The target is a bacterial BolA family transcriptional regulator.

Target sequence: MDPSKIEKLIKQGLPGCTVDVQTDGQGHYEALVISSEFVGLRSLRRHQLVYQTLDGLVGTDIHALALKTLTPEEQKAAD

Starting antibody Fv, numbered sequentially along each chain: VH: QVQLQQSDAELVKPGASVKISCKASGYTFTNSYIHWVKQKPEQGLEWIGYINPKNGGTKYNEKFKGKATLTADKSSSTAYMQLNSLTSEDSAVYFCKMSFGPYWGQGTTLTVSS VL: DIVMTQSQKFMSTSLGNRVSVTCKASQNINNYVAWFQQKPGQSPKTLIYSASNRHSGVPDRFTGSGSGTDFTLTINNVQSEDLAEYFCQQYDRSPRTFGGGTKLEIK

This is the structural model for those sequences.
């Protein structure tokens, strides 16, 4: 699957997020997602929100998806 | 199969510049960032930076700003790293790699000698 | 910069044994750690991402564990082809930084 399609789905489900998707070309993906909706949420819950945007594609067209989820404040500190 | 093929070893004089290439095949070039890594035998590995081939966007390790310039050519599926104002400290093996996945280029040995 | 420390520079083992390569971060980096294998005279190969996930084609005898500051690459049932140097890398924040490496010898 084209990474830009994955980015579009994540942006649709988490409006206002910044998203960047990388692939190894073998159905494995890594996504960086930056969203204010992650404020106050632990990693597990943040990942659940991202997975919900993908409409069950993880396990089919997306063989594996690794996530890095940040709030805007956390992204600023990581730069 | 994914492959990153780097340009041949370079022997250059101090003060010169060099441009190392990294040709990608086996995947859609614009779907992955390309990272560059410097390896010296006794000093280990250093991350230089990455380029997004889709839009040319870059991020650099501050240590290498002004030393390295990263570019990419979508039409040839090739990423480039230019190293400027070479000194003996720049003698190393330089690798390109995909941002995600197991794949690294074979390395390019740069020797800076007077 | 985040310093990644691999306290053992050299390790030696025998075929079939279990070995653990450790890596300590100078600050909390959550699980944003990768592990690399570099066989003599070869380029590195990424084995593990997100501290514990294997890339495609990596044998399941390689396992990664840890979070926060302390990370471990465990090699079960060591094989002769596992003769290599192993590096950790953090990618939690810029600049990405590597550990100094651990050379594994097989007797």
């Amino acid at each position: 699957m084209d990474p830009s399609k994955i980015e579009k789905l994540i942006k649709q489900g988490l409006p206002g997020c910044t998203v960047d998707v990388q692939t190894d070309g073998q159905g494995h993906y890594e996504a960086l997602v930056i969203s204010s909706e992650f404020v106050g949420l632990r990693s597990l819950r943040r990942h659940q929100l991202v997975y919900q945007t993908l409409d069950g594609l993880v396990g089919t067209d997306i063989h594996a998806l690794a996530l890095k989820t940040l709030t805007p404040e956390e992204q600023k500190a990581a730069d | 199969q994914v492959q990153l093929q780097q340009s041949d070893a370079e022997l250059v004089k101090p003060g010169a510049s060099v441009k190392i290439s990294c040709k990608a095949s086996g995947y859609t070039f614009t779907n992955s960032y390309i990272h560059w890594v410097k390896q010296k035998p006794e000093q280990g590995l250093e991350w230089i930076g990455y380029i997004n081939p889709k839009n040319g966007g870059t991020k650099y390790n501050e240590k290498f700003k002004g030393k390295a310039t990263l570019t990419a050519d979508k039409s040839s599926s090739t990423a480039y790293m230019q190293l400027n104002s070479l000194t003996s400290e720049d003698s190393a093996v330089y690798f390109c790699k995909m941002s995600f996945g197991p794949y690294w280029g074979q390395g390019t040995t740069l020797t800076v000698s007077s | 910069d985040i310093v990644m420390t691999q306290s053992q520079k050299f390790m030696s083992t025998s075929l079939g044994n279990r070995v653990s390569v450790t890596c300590k971060a100078s600050q909390n980096i959550n699980n944003y750690v990768a592990w690399f294998q570099q066989k003599p005279g070869q380029s590195p190969k990424t084995l593990i991402y997100s501290a514990s996930n294997r890339h495609s084609g990596v044998p399941d005898r390689f396992t990664g564990s840890g979070s926060g500051t302390d990370f471990t690459l465990t090699i079960n049932n060591v094989q002769s082809e596992d003769l290599a140097e192993y590096f950790c890398q953090q990618y939690d924040r810029s600049p990405r930084t590597f550990g100094g490496g651990t050379k594994l010898e097989i007797k």

All structures and changes in binding described here are predicted, and none has been measured.

## Design 1

The mutations are light-chain S50->N/R93->Y. In the starting sequence, S50 grazes target A66 and R93 rests against target A78. By the model, the pair makes binding less likely, so the starting sequence remains the parent sequence. N50 brushes target A66 and L67, Y93 shifts to target A77, and light-chain D92 and R96 reach target D79. These added contacts do not explain the decline.

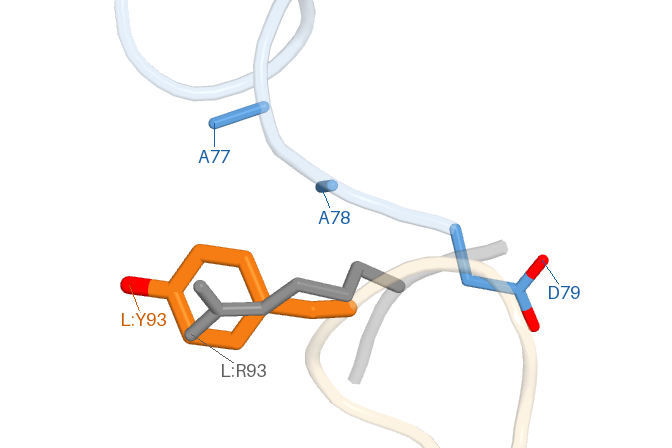
Light-chain R93->Y beside target A77, A78 and D79, with the old side chain gray, the new one orange and target residues blue. Throughout, dashed lines are the polar contacts of just the one model drawn; the text counts only contacts that most of the models share.

## Design 2

Heavy-chain G101->S/light-chain S94->W enlarges two small residues that lightly touch target D24 and A78, respectively. The model finds this design more likely to bind, and it becomes the parent sequence. S101 settles against target D24, while W94 only skims target A78 and D79. Heavy-chain V2 and Y27 gain contact with target Q26 and D24, and light-chain Y32 hydrogen-bonds to the target T69 backbone, although heavy-chain Y33 loses packing against target D20. A closer fit around the target D24 loop may help, but neither mutation can be credited alone.

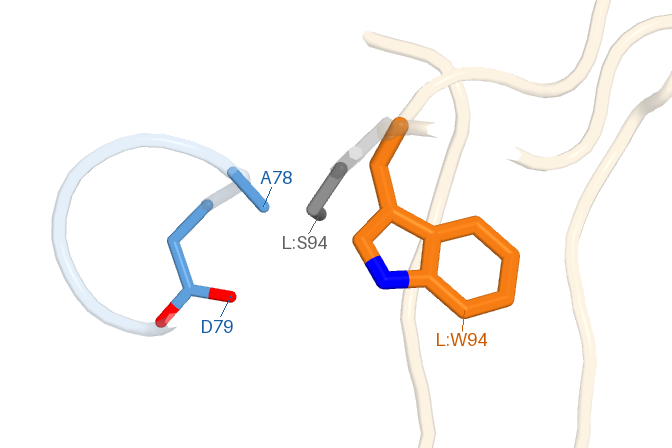
Light-chain S94->W with target A78 and D79.

## Design 3

Light-chain D92->L replaces an aspartate whose backbone hydrogen-bonds to target K68. Predicted binding becomes more likely, and the mutation is carried forward. Leucine keeps that bond, and light-chain R93 gains packing and a hydrogen bond at target A77, while light-chain Y49 loses packing against target L65. The starting salt bridge from D92 to target K68 is already absent in the parent sequence, which may make the charge dispensable.

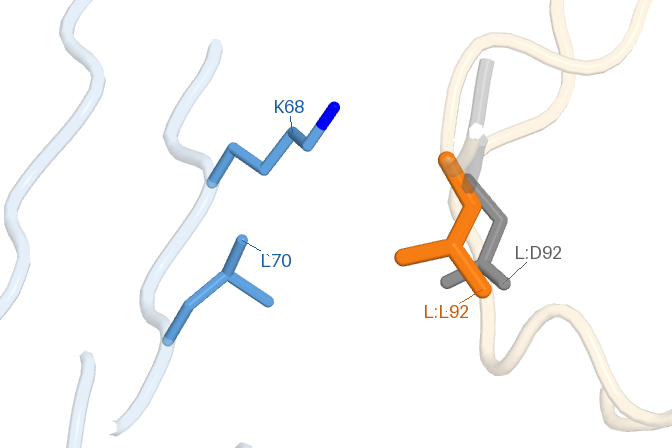
Light-chain D92->L with target K68 and L70.

## Design 4

Heavy-chain Y33->R/Y103->F changes two tyrosines. Y33 hydrogen-bonds to target D20 and holds target Q22 through packing and a backbone bond, while Y103 grazes target D24 and Q26. The result is less likely to bind, by the model, and is set aside. R33 forms a salt bridge with D20 and retains Q22, F103 stays marginal, and heavy-chain S99 trades its hydrogen bond to Q22 for packing. Charge pairing may be no substitute for tyrosine's fit, though the two effects are not separated.

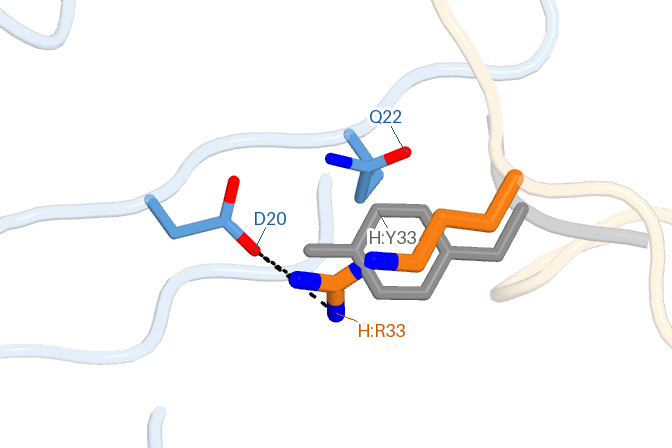
Heavy-chain Y33->R with target D20 and Q22.

## Design 5

Heavy-chain Y33->F removes the hydroxyl from the tyrosine that contacts target D20 and Q22. The model rates binding far less likely, and the parent sequence stands. Phenylalanine preserves the Q22 contacts but cannot hydrogen-bond to D20. The hydroxyl therefore appears important, probably as a donor to that carboxylate.

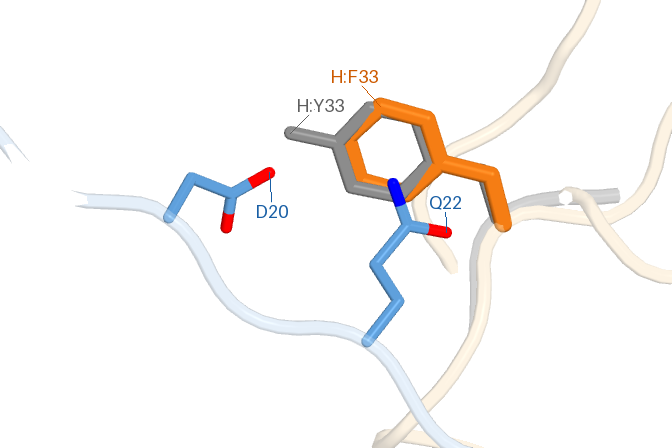
Heavy-chain Y33->F with target D20 and Q22.

## Design 6

Light-chain Y32->R replaces a tyrosine that lies against target K68 and hydrogen-bonds to the target T69 backbone. Binding is far less likely in the prediction, so tyrosine stays. The arginine cannot be placed reliably, leaving its contacts unknown. Removing a ring that supports the lysine and bringing in a like charge is a plausible cause.

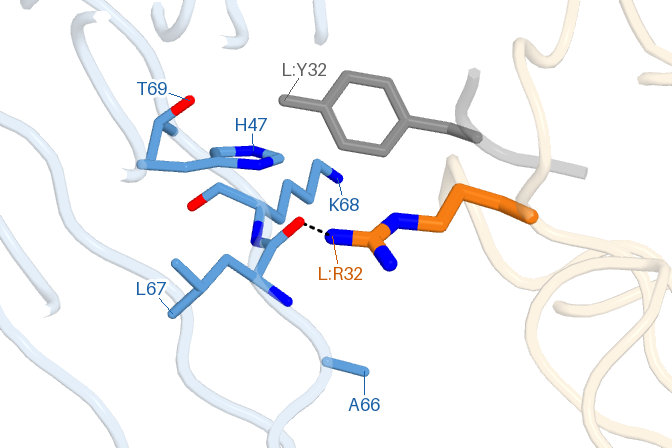
Light-chain Y32->R with target H47, A66, L67, K68 and T69.

## Design 7

The mutations are heavy-chain S32->N/light-chain Y49->V. S32 brushes target Q22 and T23, and the framework residue Y49 covers target A66. By the model, this design is much less likely to bind, and neither change is kept. N32 gains packing and a hydrogen bond at T23, but V49 scarcely reaches A66. Heavy-chain F100 also loses packing with target H28 and Y29, as does light-chain S56 with H28. The shorter valine may loosen this patch, although the asparagine could contribute.

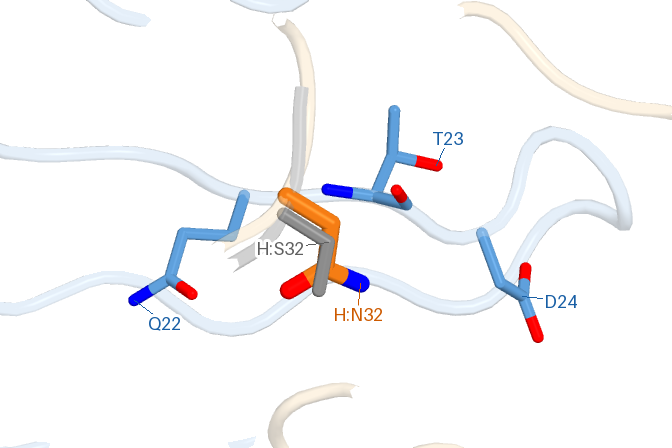
Heavy-chain S32->N with target Q22, T23 and D24.

## Design 8

Light-chain L92->I puts an isomer in place of the leucine whose backbone bonds to target K68. This lowers the modelled likelihood of binding, and leucine is retained. I92 loses the bond and only grazes target K68 and A78. Branching closer to the main chain may disturb a loop geometry that both aspartate and leucine allow.

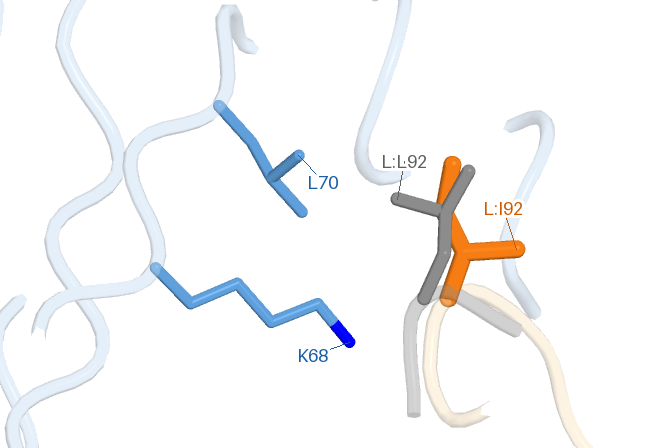
Light-chain L92->I with target K68 and L70.

## Design 9

Heavy-chain G26->R adds a long, charged side chain in CDR-H1, where glycine makes glancing contact with target Q26. The model judges the variant less likely to bind, and it is dropped. Arginine engages Q26 no more closely, so the contacts do not account for the result.

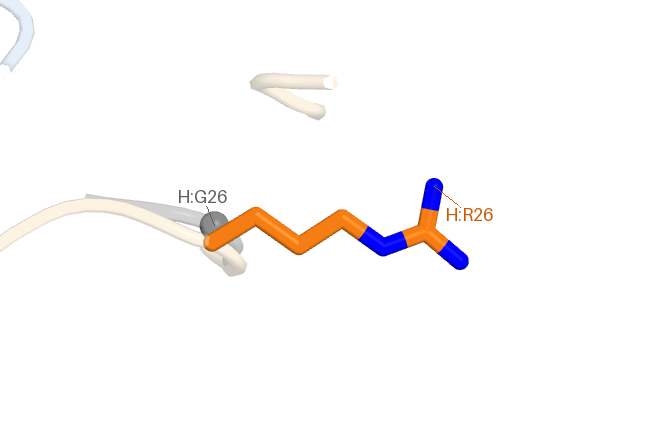
Close-up of heavy-chain G26->R.

## Design 10

Light-chain S56->T adds a methyl group to a CDR-L2 serine that sits against target H28 and hydrogen-bonds to it. Predicted binding is about as likely as before, and the parent sequence is unchanged. Threonine keeps both interactions, and heavy-chain Y103 gains packing with target D24. Either small hydroxyl side chain seems to suit the histidine.

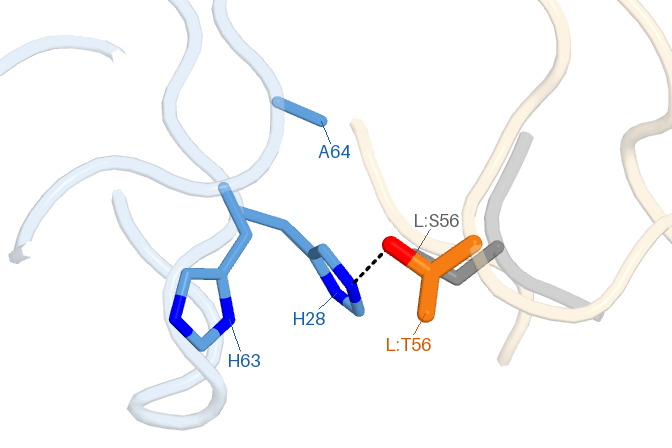
Light-chain S56->T with target H28, H63 and A64.

## Design 11

Light-chain N30->S shortens a CDR-L1 residue that just reaches target S43, in a helix. The model sees essentially no change in the likelihood of binding, and the mutation is not adopted. Serine has no persistent target contact, while heavy-chain Y103 settles against target D24 and Q26. Light-chain position 30 appears peripheral.

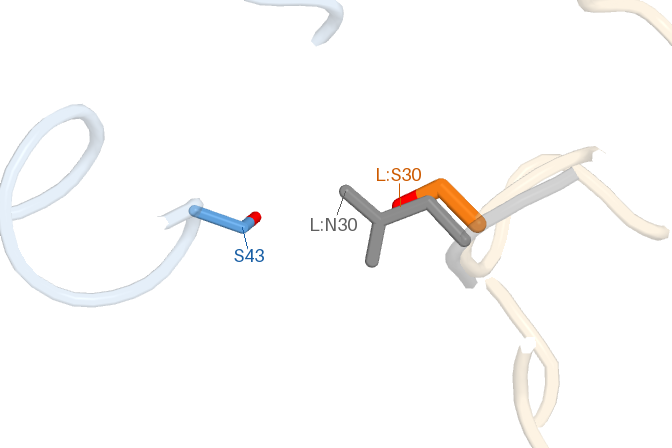
Light-chain N30->S with target S43.

## Design 12

Heavy-chain G26->Q places a neutral side chain at the glycine that skims target Q26. This design is less likely to bind, by the model, so glycine remains. Glutamine makes the same faint contact. Since charged and neutral replacements both fare worse, the loop may depend on glycine's backbone freedom.

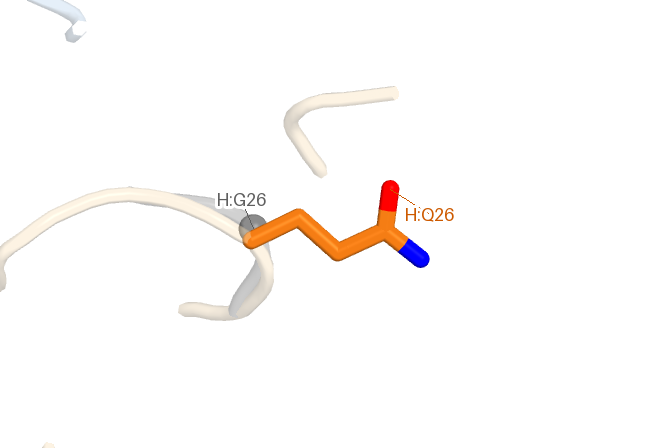
Close-up of heavy-chain G26->Q.

## Design 13

Heavy-chain F100->W enlarges a CDR-H3 ring that spans target H28, Y29, E30, A64 and A66. The computed chance of binding holds level, and phenylalanine stays. Tryptophan retains H28, E30 and A66. Heavy-chain Y103 replaces heavy-chain Y27 against target D24, and light-chain S56 loses its packing with H28. The larger ring seems to redistribute contacts without improving the fit.

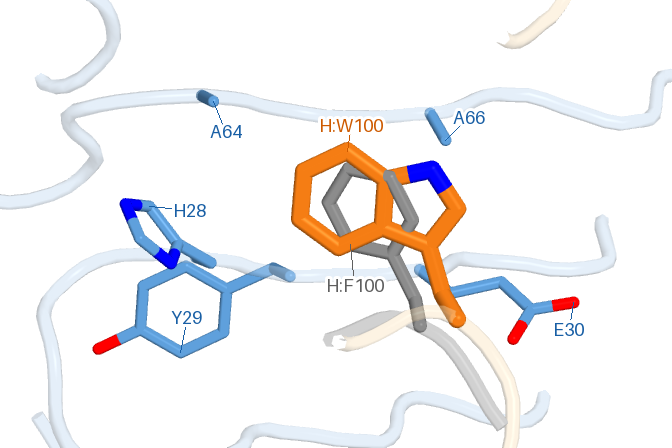
Heavy-chain F100->W with target H28, Y29, E30, A64 and A66.

## Design 14

Heavy-chain Y33->W substitutes a bulkier aromatic for the tyrosine bonded to target D20 and Q22. Binding becomes less likely according to the model, and the mutation is discarded. W33 holds Q22 but makes no hydrogen bond to D20, and light-chain S56 loses packing with target H28. Together with the arginine and phenylalanine variants, this suggests that the site favors a ring with a precisely placed donor.

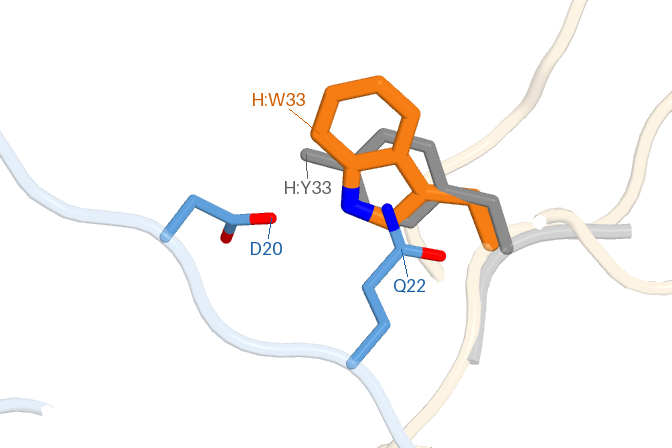
Heavy-chain Y33->W with target D20 and Q22.

## Design 15

Light-chain Y91->W enlarges a CDR-L3 residue whose backbone hydrogen-bonds to target K68. By the model, the design is more likely to bind, and it becomes the parent sequence. W91 keeps the bond and lies along target A66, L67 and K68. Heavy-chain S99 switches its hydrogen bond from target Q22 to E30, heavy-chain Y103 meets target D24 and Q26, and heavy-chain F100 releases target H28 and Y29. The broad indole probably helps by covering nonpolar surface on the strand bearing target K68.

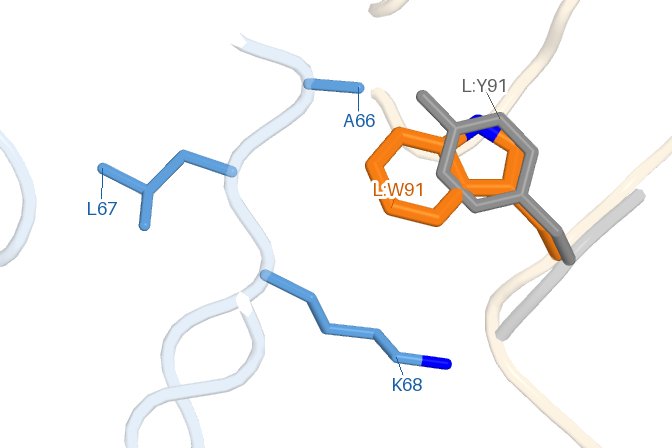
Light-chain Y91->W with target A66, L67 and K68.

## Design 16

The mutations are heavy-chain N31->F/light-chain S56->H. N31 touches target P3 and T23 and shares a backbone hydrogen bond with T23, while S56 contacts and hydrogen-bonds to target H28. The pair is about as likely to bind as the parent sequence in the model, and is not kept. F31 adds contact with target D2, whereas H56 stays against H28 without the bond. Heavy-chain S32 gains a bond to target Q22, but light-chain R96 loses its salt bridge with target E30 and sits near the like-charged target K68. Gains and losses may cancel.

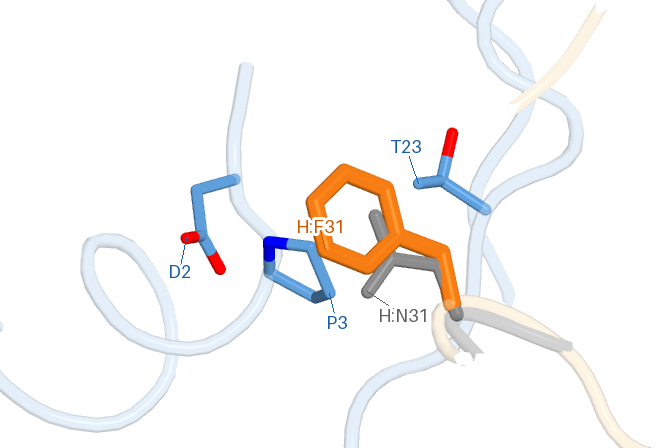
Heavy-chain N31->F with target D2, P3 and T23.

## Design 17

Heavy-chain N31->I changes only the asparagine beside target P3 and T23. The prediction is that binding is less likely, so asparagine is retained. Isoleucine preserves the local contacts, and heavy-chain S32 bonds to target Q22, but heavy-chain Y27 leaves target D24. Since phenylalanine is tolerated in the preceding pair, branching near the backbone may matter more than lost polarity.

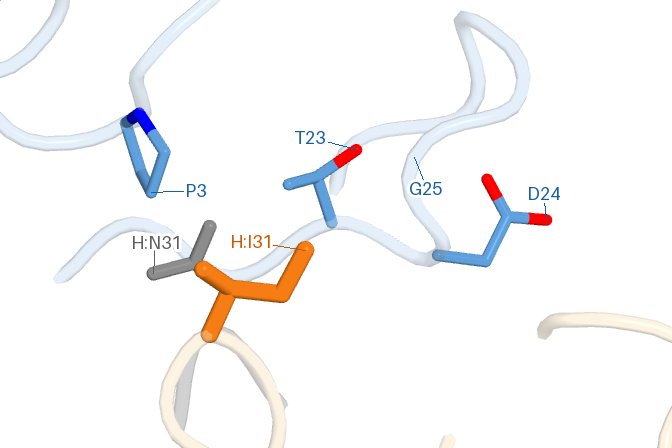
Heavy-chain N31->I with target P3, T23, D24 and G25.

## Design 18

Heavy-chain K59->N/M98->Y replaces a lysine salt-bridged to target D79 and a methionine resting against target D24. The model makes this design far less likely to bind, and the parent sequence stands. N59 has no lasting target contact, while Y98 stays against D24. Heavy-chain S99 regains its bond to target Q22, and heavy-chain F100 returns to target H28 and Y29. The lost salt bridge is a likely cause, but a cost from the bulkier tyrosine cannot be excluded.

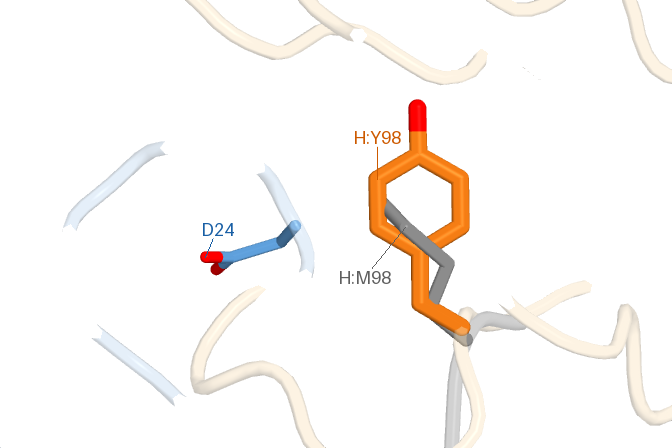
Heavy-chain M98->Y with target D24.

## Final sequence and target preferences

Design 15 is the best overall, carrying heavy-chain G101->S and light-chain Y91->W/D92->L/S94->W. By the model, it is far more likely to bind than the starting sequence, and its interface is predicted with confidence.

Final sequence: VH: QVQLQQSDAELVKPGASVKISCKASGYTFTNSYIHWVKQKPEQGLEWIGYINPKNGGTKYNEKFKGKATLTADKSSSTAYMQLNSLTSEDSAVYFCKMSFSPYWGQGTTLTVSS VL: DIVMTQSQKFMSTSLGNRVSVTCKASQNINNYVAWFQQKPGQSPKTLIYSASNRHSGVPDRFTGSGSGTDFTLTINNVQSEDLAEYFCQQWLRWPRTFGGGTKLEIK

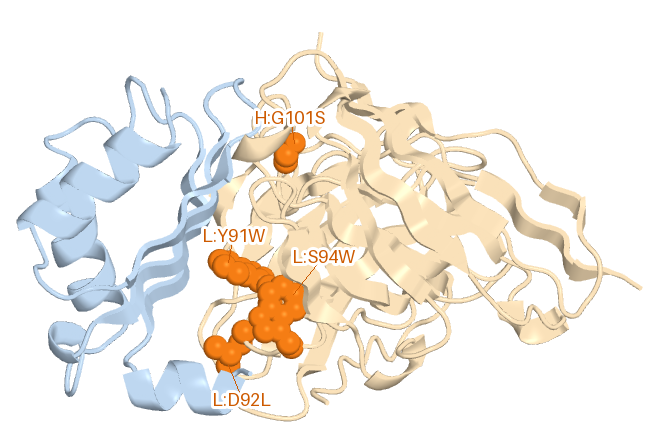
The final complex, with the target pale blue, the binder pale orange and side chains that differ from the start as orange spheres.

Along the target strand from A64 to T69, the predictions favor aromatic side chains: light-chain Y32, Y49 and W91. Light-chain W91 and L92 also hold target K68 through their backbones, with leucine preferred to aspartate or isoleucine at position 92. At target D20 and Q22, the favored residue is heavy-chain Y33, with its hydroxyl intact.

The other acidic target residues in the modelled interface also have polar or positive partners: heavy-chain S101 for D24, heavy-chain S99 and light-chain R96 for E30, and heavy-chain K59 for D79. Light-chain W94 pairs its backbone with that of target A78, though its benefit is seen only together with heavy-chain S101. Heavy-chain position 100 accepts phenylalanine or tryptophan, and light-chain position 56 accepts serine or threonine against target H28.

The predictions disfavor replacing heavy-chain G26 or Y33, placing arginine at light-chain position 32, and introducing isoleucine at heavy-chain position 31 or light-chain position 92. On the weaker evidence of paired mutations, they also disfavor shortening light-chain Y49 or removing the charge of heavy-chain K59.